# Mutations in a nanobody directed at AusB

The target is AusB, the aureusimine biosynthesis 4'-phosphopantetheinyl transferase of Staphylococcus.

Target sequence: MIVILTEIEDSVPYIKDKLKESRWATKRTLIQYRLDKDVLIHQIGDIVVQFGLQEFFNINPDDWYYSVSDYGKPTLIHERTLNFNISYAYPYVVCVFDNRPVGIDIEQMNQVEYDDIITCLHCEEQTFIRQSEEKERAFLEIWTRKESYVKLLGIGLNKDIATYNVLSPKTFEQKQCYFHKYEADNYIINVCSQKIIKPRIITLNLKTDILKL

Starting nanobody, numbered sequentially along its chain: QVQLQESGGGLVQAGGSLRLSCAASGGRISSFNVGWFRQAPGKEREFVAASEGRSGSTYYADSVRGRFTISRDNAKNTVYLEMNSLKPEDTAVYYCAARFSFRRFDPNAIYRFFWGQGTQVTVSS

All structures and effects on binding described here are computational predictions, not laboratory measurements.

## Variant 1: R104K and N108D

Together, R104K and N108D make predicted binding weaker. In the starting nanobody, CDR3 residue Arg104 forms a salt bridge with target Asp38, while Asn108 rests against target Ile31 and hydrogen-bonds to Tyr33. The variant cannot be placed reliably, so its contacts are unknown and neither mutation can be singled out. The starting design remains the running best.

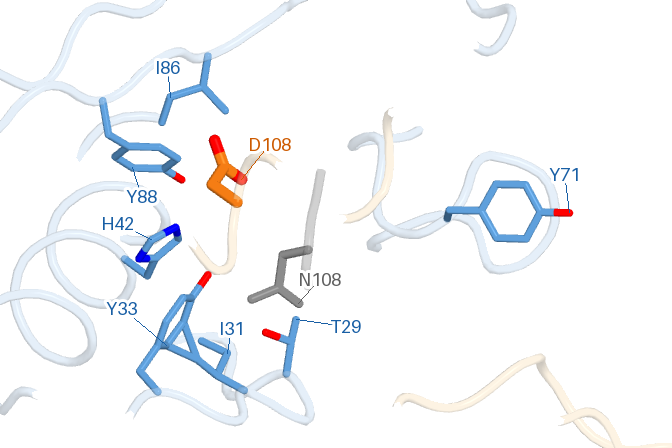
N108D laid onto the earlier pose near target Ile31, Tyr33 and His42, with the old side chain gray, the new orange and target residues blue. In every panel, a dashed line is a polar contact in that particular model; the description keeps to bonds found in a majority of the models.

## Variant 2: Y59W and Y111E

The Y59W/Y111E variant's predicted affinity stays roughly level with the running best. Tryptophan at CDR2 position 59 lies against target Arg34, as tyrosine does. In CDR3, Glu111 keeps the contact with target Tyr71 but loses that with Lys151, despite their opposite charges. Neither mutation is kept.

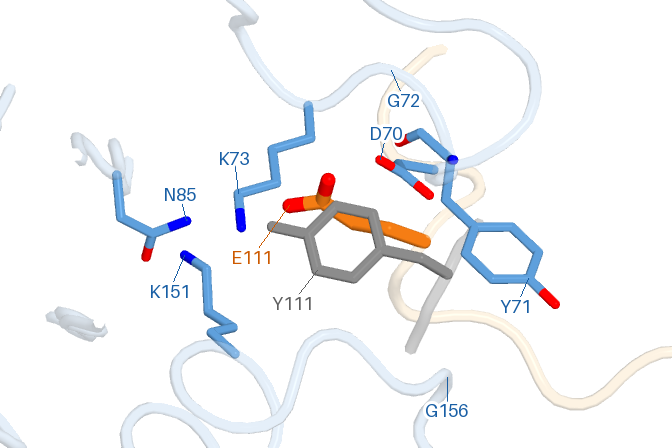
Y111E beside target Tyr71 and Lys151.

## Variant 3: N108Y and Y111D

The pair N108Y and Y111D appears beneficial to modelled binding. Tyr108 gives up asparagine's hydrogen bond to target Tyr33, but reaches target Arg28, Ile31 and His42 and hydrogen-bonds to the Ile31 backbone. A large ring with a polar tip plausibly suits this patch. Asp111 stays against target Tyr71, trading contact with Lys151 for a backbone hydrogen bond with Leu157. The credit cannot be divided, and both mutations enter the running best.

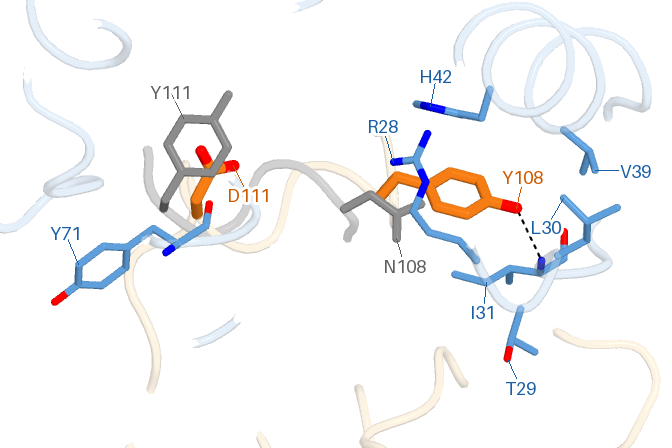
N108Y and Y111D with target Arg28, Ile31, His42 and Tyr71.

## Variant 4: R99Q, A109E and I110K

R99Q, A109E and I110K, all in CDR3, make predicted binding stronger. Gln99 gives up arginine's salt bridge to target Glu147. At previously unengaged positions, Glu109 grazes target Tyr88 and Lys110 grazes target Tyr71 and Gly72.

These direct contacts hardly explain the gain. It may come from adjustment of the loop, since binder Arg112 gains a salt bridge to target Asp105 and binder Phe100 meets target Ile161. All three mutations are carried forward.

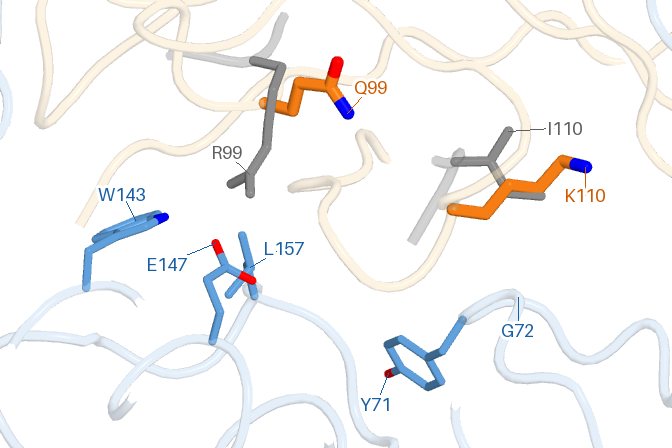
I110K and R99Q with target Tyr71, Gly72 and Glu147.

## Variant 5: S31R, R103D and Y108A

With S31R, R103D and Y108A, computed affinity sinks far below the running best. No reliable pose emerges, but each mutation replaces an engaged side chain. Ser31 in CDR1 hydrogen-bonds to target Asp116, Arg103 in CDR3 pairs with target Asp105 and Glu107, and Tyr108 covers the patch around target Ile31. Aspartate at 103 would plausibly be repelled by those acids, although its effect is not isolated. The variant is dropped.

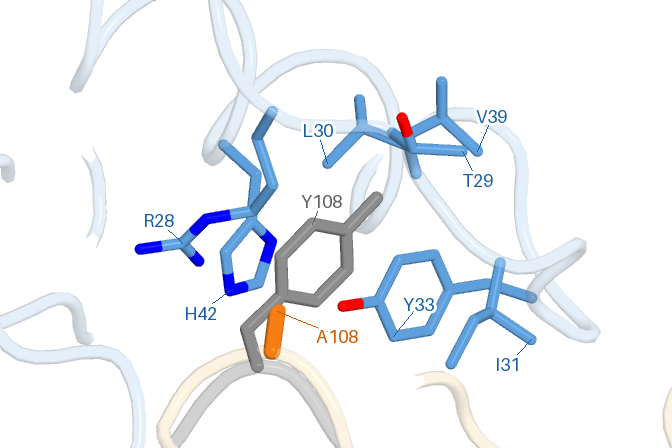
Y108A with target Leu30, Ile31, Tyr33 and His42.

## Variant 6: R112Y

R112Y appears highly detrimental to modelled binding. Arg112, in CDR3, forms salt bridges with target Asp105, Glu107 and Glu147, whereas tyrosine finds no stable contact and the nanobody shifts position. This single mutation suggests that the acidic cluster needs a long, positive side chain, even with target Lys151 nearby. Arginine stays.

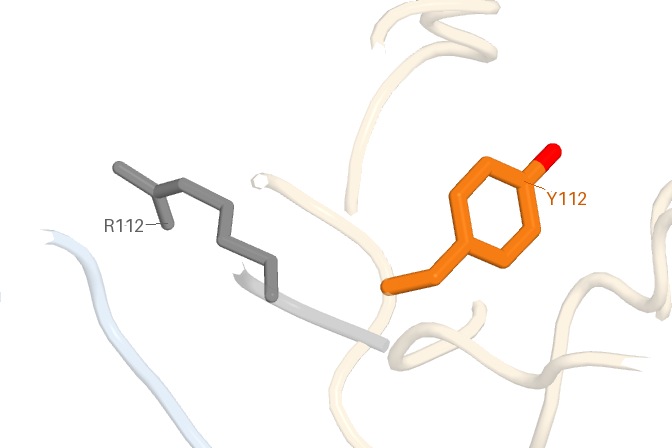
R112Y with the old binder laid onto the new pose and no target residue near enough to draw.

## Variant 7: D111I

D111I makes little difference to predicted binding. Aspartate's backbone hydrogen bond with target Tyr71 gives way to one with Leu157, and isoleucine settles against target Val150, Lys151 and Gly154. The added packing brings no clear advantage, suggesting a position that tolerates quite different chemistry. The running best retains Asp111.

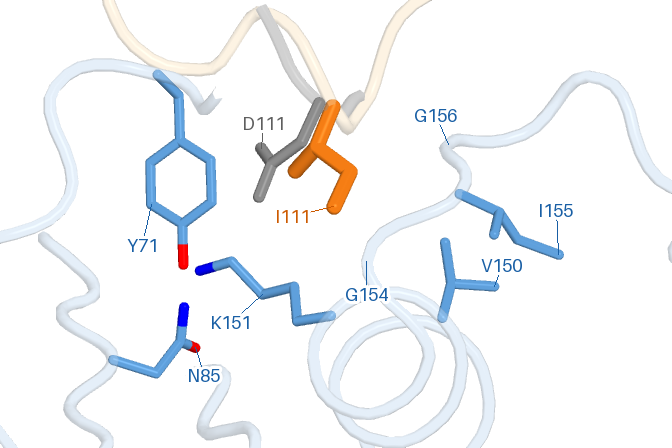
D111I with target Tyr71, Val150, Lys151 and Gly154.

## Variant 8: D106L

The D106L variant's affinity is expected to fall below the running best. Asp106, in CDR3, hydrogen-bonds to target His42. Leucine's side chain cannot do so and only brushes target Tyr33 and Tyr88, while binder Arg103 loses its bond to the Tyr88 backbone. New contacts with target Tyr33 and Arg34 elsewhere apparently fail to compensate, and aspartate is retained.

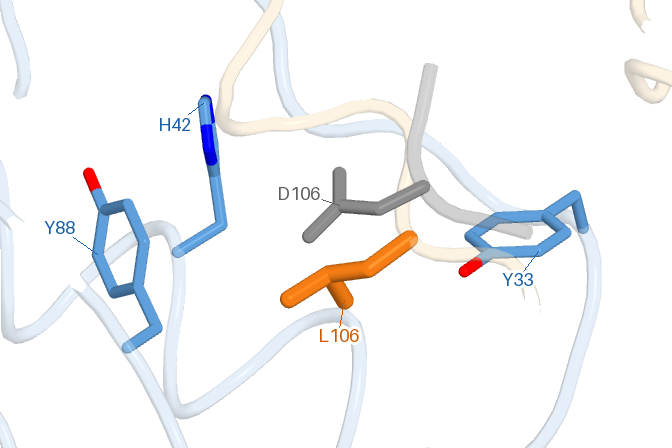
D106L with target Tyr33, His42 and Tyr88.

## Variant 9: Y108F, D111S and F114H

The combination of Y108F, D111S and F114H appears detrimental to predicted binding. Phe108 still meets target Leu30, Tyr33 and His42, but neither touches nor hydrogen-bonds to Ile31. Ser111 moves its backbone bond from target Tyr71 to Leu157, which CDR3 residue His114 contacts as phenylalanine does. The missing tyrosine hydroxyl is a plausible but unproven cause, and the variant is set aside.

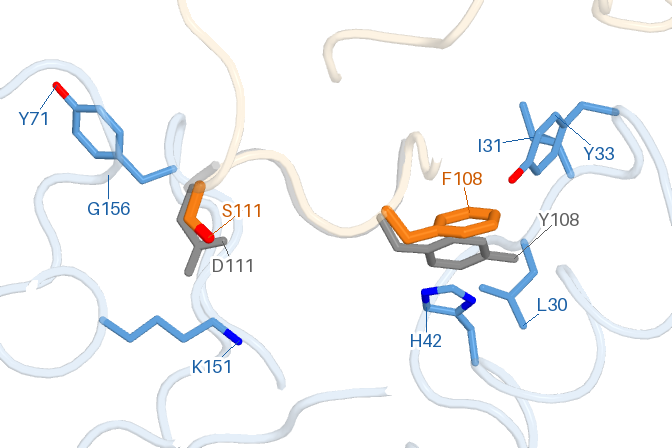
Y108F and D111S with target Ile31, Tyr33, His42 and Tyr71.

## Variant 10: F100V

F100V makes computed binding stronger. Phe100, in CDR3, touches target Ile117, Cys120, Trp143 and Ile161, while valine keeps only Ile117 and Trp143. Elsewhere, binder Tyr59 gains a hydrogen bond to target Arg34, and binder Arg104 a salt bridge to target Asp38, though it also nears Lys37. The smaller hydrophobic residue may let the loops seat better, as local packing alone does not explain the gain. Val100 joins the running best.

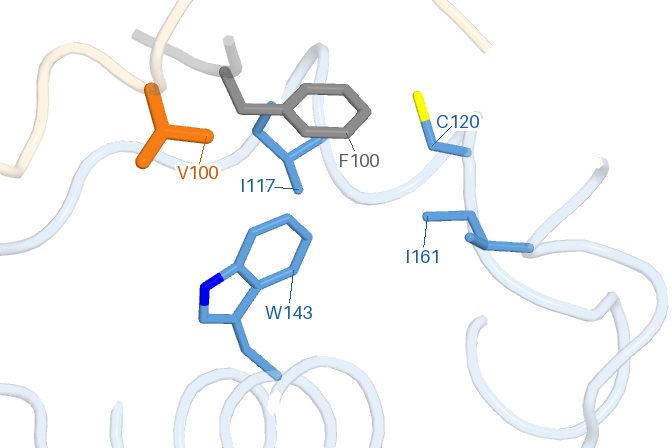
F100V with target Ile117, Cys120, Trp143 and Ile161.

## Variant 11: G27D and R112Y

The G27D/R112Y variant's predicted affinity drops far below the running best, and its pose is uncertain. Gly27, in CDR1, has no stable contact to lose, whereas Arg112 bonds to target Ser87, Asp105 and Glu107. Given variant 6, losing arginine could account for the result, leaving the effect of G27D unknown. Neither is kept.

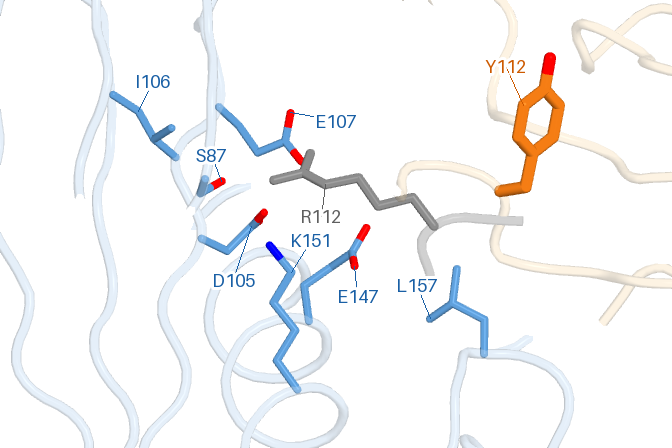
R112Y laid onto the earlier pose near target Ser87, Asp105, Glu107 and Glu147.

## Variant 12: F32G and D106N

F32G with D106N appears harmful to modelled binding. Asn106 preserves the hydrogen bond to target His42, but glycine at CDR1 position 32 removes the packing against target Ile117. Binder Arg28 also loses its salt bridge to target Asp116, and Val100 its contact with target Trp143. The ring may support this region, though losing aspartate's charge could also matter. The running best is unchanged.

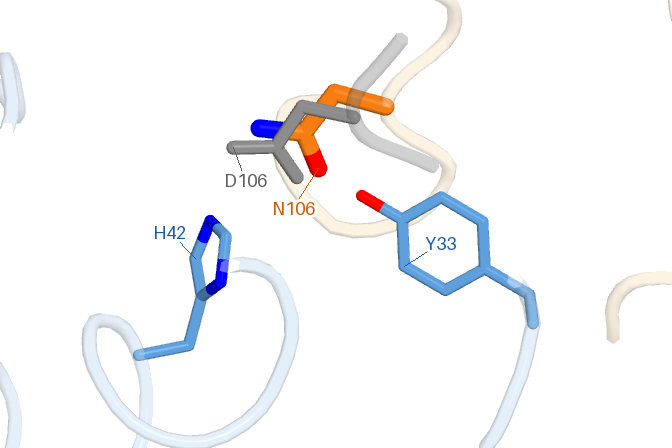
D106N with target Tyr33 and His42.

## Variant 13: K110I

K110I leaves predicted binding about the same. Lysine only skims target Tyr71, while isoleucine rests on Gly72. Binder Arg112 gains a hydrogen bond to the backbone of target Ile106 as binder Asp111 loses its bond with Tyr71. These changes may offset each other, and Lys110 remains.

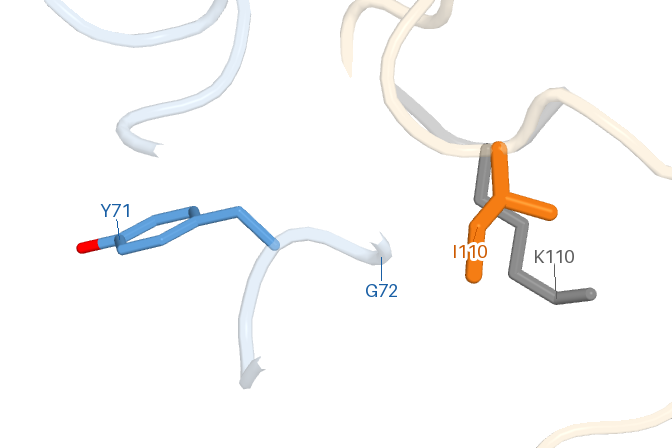
K110I with target Tyr71 and Gly72.

## Variant 14: G27S

The G27S variant's computed affinity stays about level with the running best. Unlike glycine, serine hydrogen-bonds to the backbone of target Asp116, and binder Arg103 gains a salt bridge to target Glu147. However, binder Asp111 parts from target Tyr71. The new bonds yield no evident net benefit, and the mutation is not adopted.

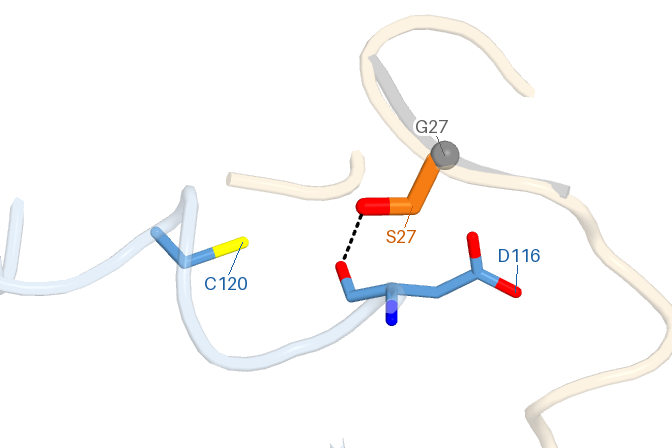
G27S with target Asp116 and Cys120.

## Variant 15: D106L and R112A

D106L with R112A appears severely detrimental to predicted binding. Leu106 loses the bond to target His42, and Ala112 leaves the acidic cluster, merely grazing target Leu157, Asn158 and Lys159 as the nanobody shifts. This agrees with the separate losses at these positions in variants 6 and 8. Both mutations are discarded.

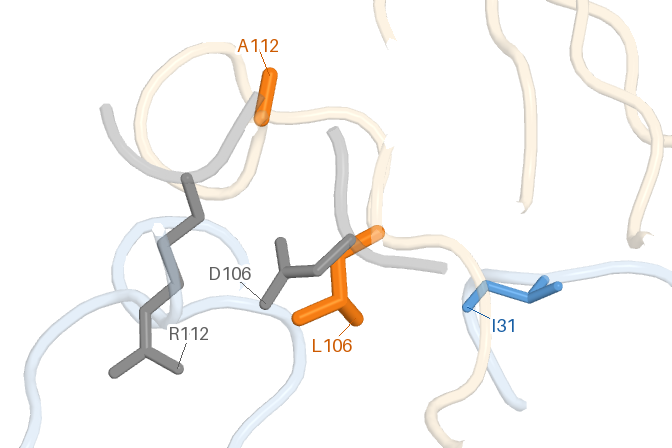
R112A and D106L near target Ile31, with the old binder laid onto the new pose.

## Variant 16: D106S, Y108S and F114I

D106S, Y108S and F114I make modelled binding much weaker. Both serines hydrogen-bond to target Asp38, but position 106 loses its bond to target His42, and position 108 loses target Arg28, Ile31 and Tyr33. Ile114 keeps target Leu157 but not Ile161. New polar bonds seem a poor substitute for the lost aromatic surface, although no mutation is isolated. None is carried forward.

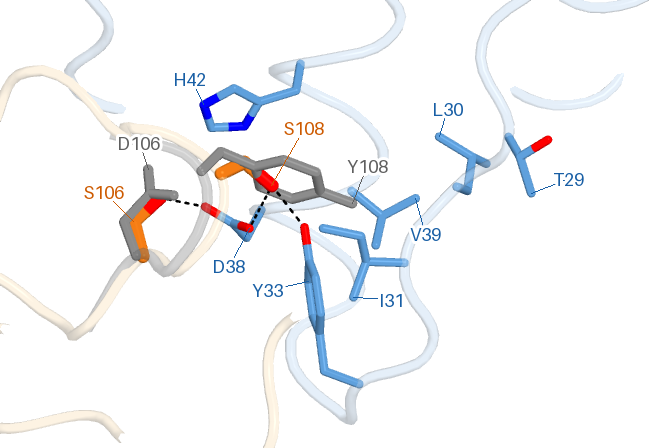
Y108S and D106S with target Ile31, Tyr33, Asp38 and His42.

## Variant 17: S31Y, F102L and D111N

With S31Y, F102L and D111N, predicted affinity sinks far below the running best. Tyr31 touches target Asp116 without serine's hydrogen bond. In CDR3, Leu102 retains target Val112, Phe139 and Trp143 but loses Leu140, while Asn111 loses target Lys151 and moves its backbone bond from Tyr71 to Leu157. Poorer hydrophobic filling and the lost serine bond may contribute, but these modest changes do not clearly explain so large a drop. The variant is not kept.

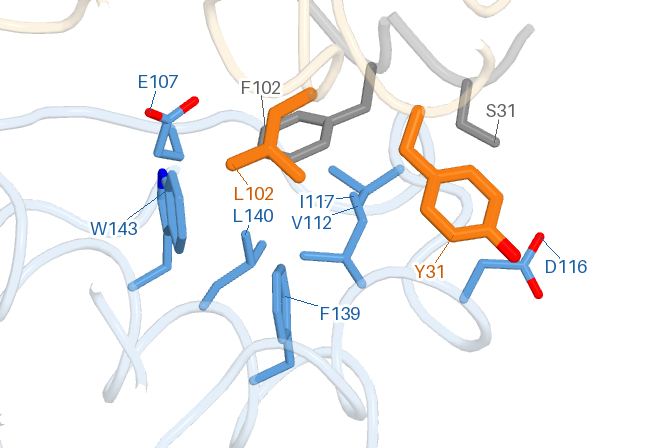
F102L and S31Y with target Asp116, Phe139, Leu140 and Trp143.

## The resulting design

The overall best is variant 10, which carries R99Q, F100V, N108Y, A109E, I110K and Y111D and is predicted to bind far better than the starting nanobody, in a confidently modelled pose.

Final sequence: QVQLQESGGGLVQAGGSLRLSCAASGGRISSFNVGWFRQAPGKEREFVAASEGRSGSTYYADSVRGRFTISRDNAKNTVYLEMNSLKPEDTAVYYCAAQVSFRRFDPYEKDRFFWGQGTQVTVSS

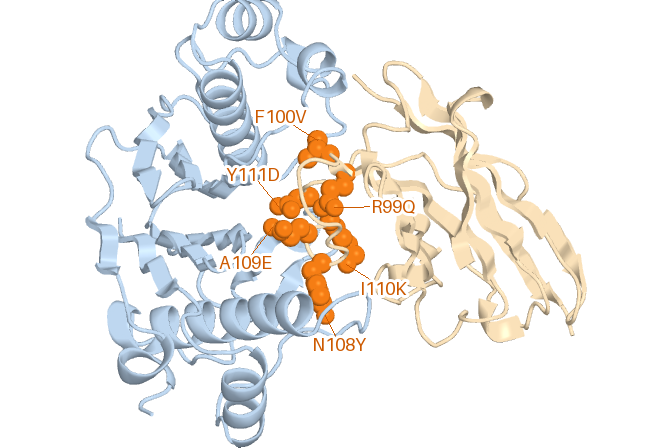
The whole final complex, with the target pale blue, the binder pale orange and side chains that differ from the start as orange spheres.

## What the predictions favor against AusB

The predictions favor an interface carried mainly by CDR3. The clearest requirement is binder Arg112, facing target Asp105, Glu107 and Glu147, with binder Arg103 probably reinforcing it. Binder position 106 favors a polar partner for target His42, as aspartate provides. Position 108 favors tyrosine, whose ring and hydrogen bonding suit the surface around target Ile31 and Tyr33, although this evidence comes from combined mutations.

Against target Ile117 and Trp143, valine is preferred to phenylalanine at binder position 100. Combined mutations also argue, less firmly, for keeping the binder's Phe32, Phe102 and Phe114 on hydrophobic surfaces, Ser31 beside target Asp116, and Arg104 beside target Asp38. Binder positions 27, 59, 110 and 111 accept some substitutions with little predicted effect.

The changes to avoid are those that remove positive charge from the acidic cluster, put a hydrophobic residue such as leucine at 106, or shrink Tyr108. Added bulk or an extra contact does not in itself improve predicted binding.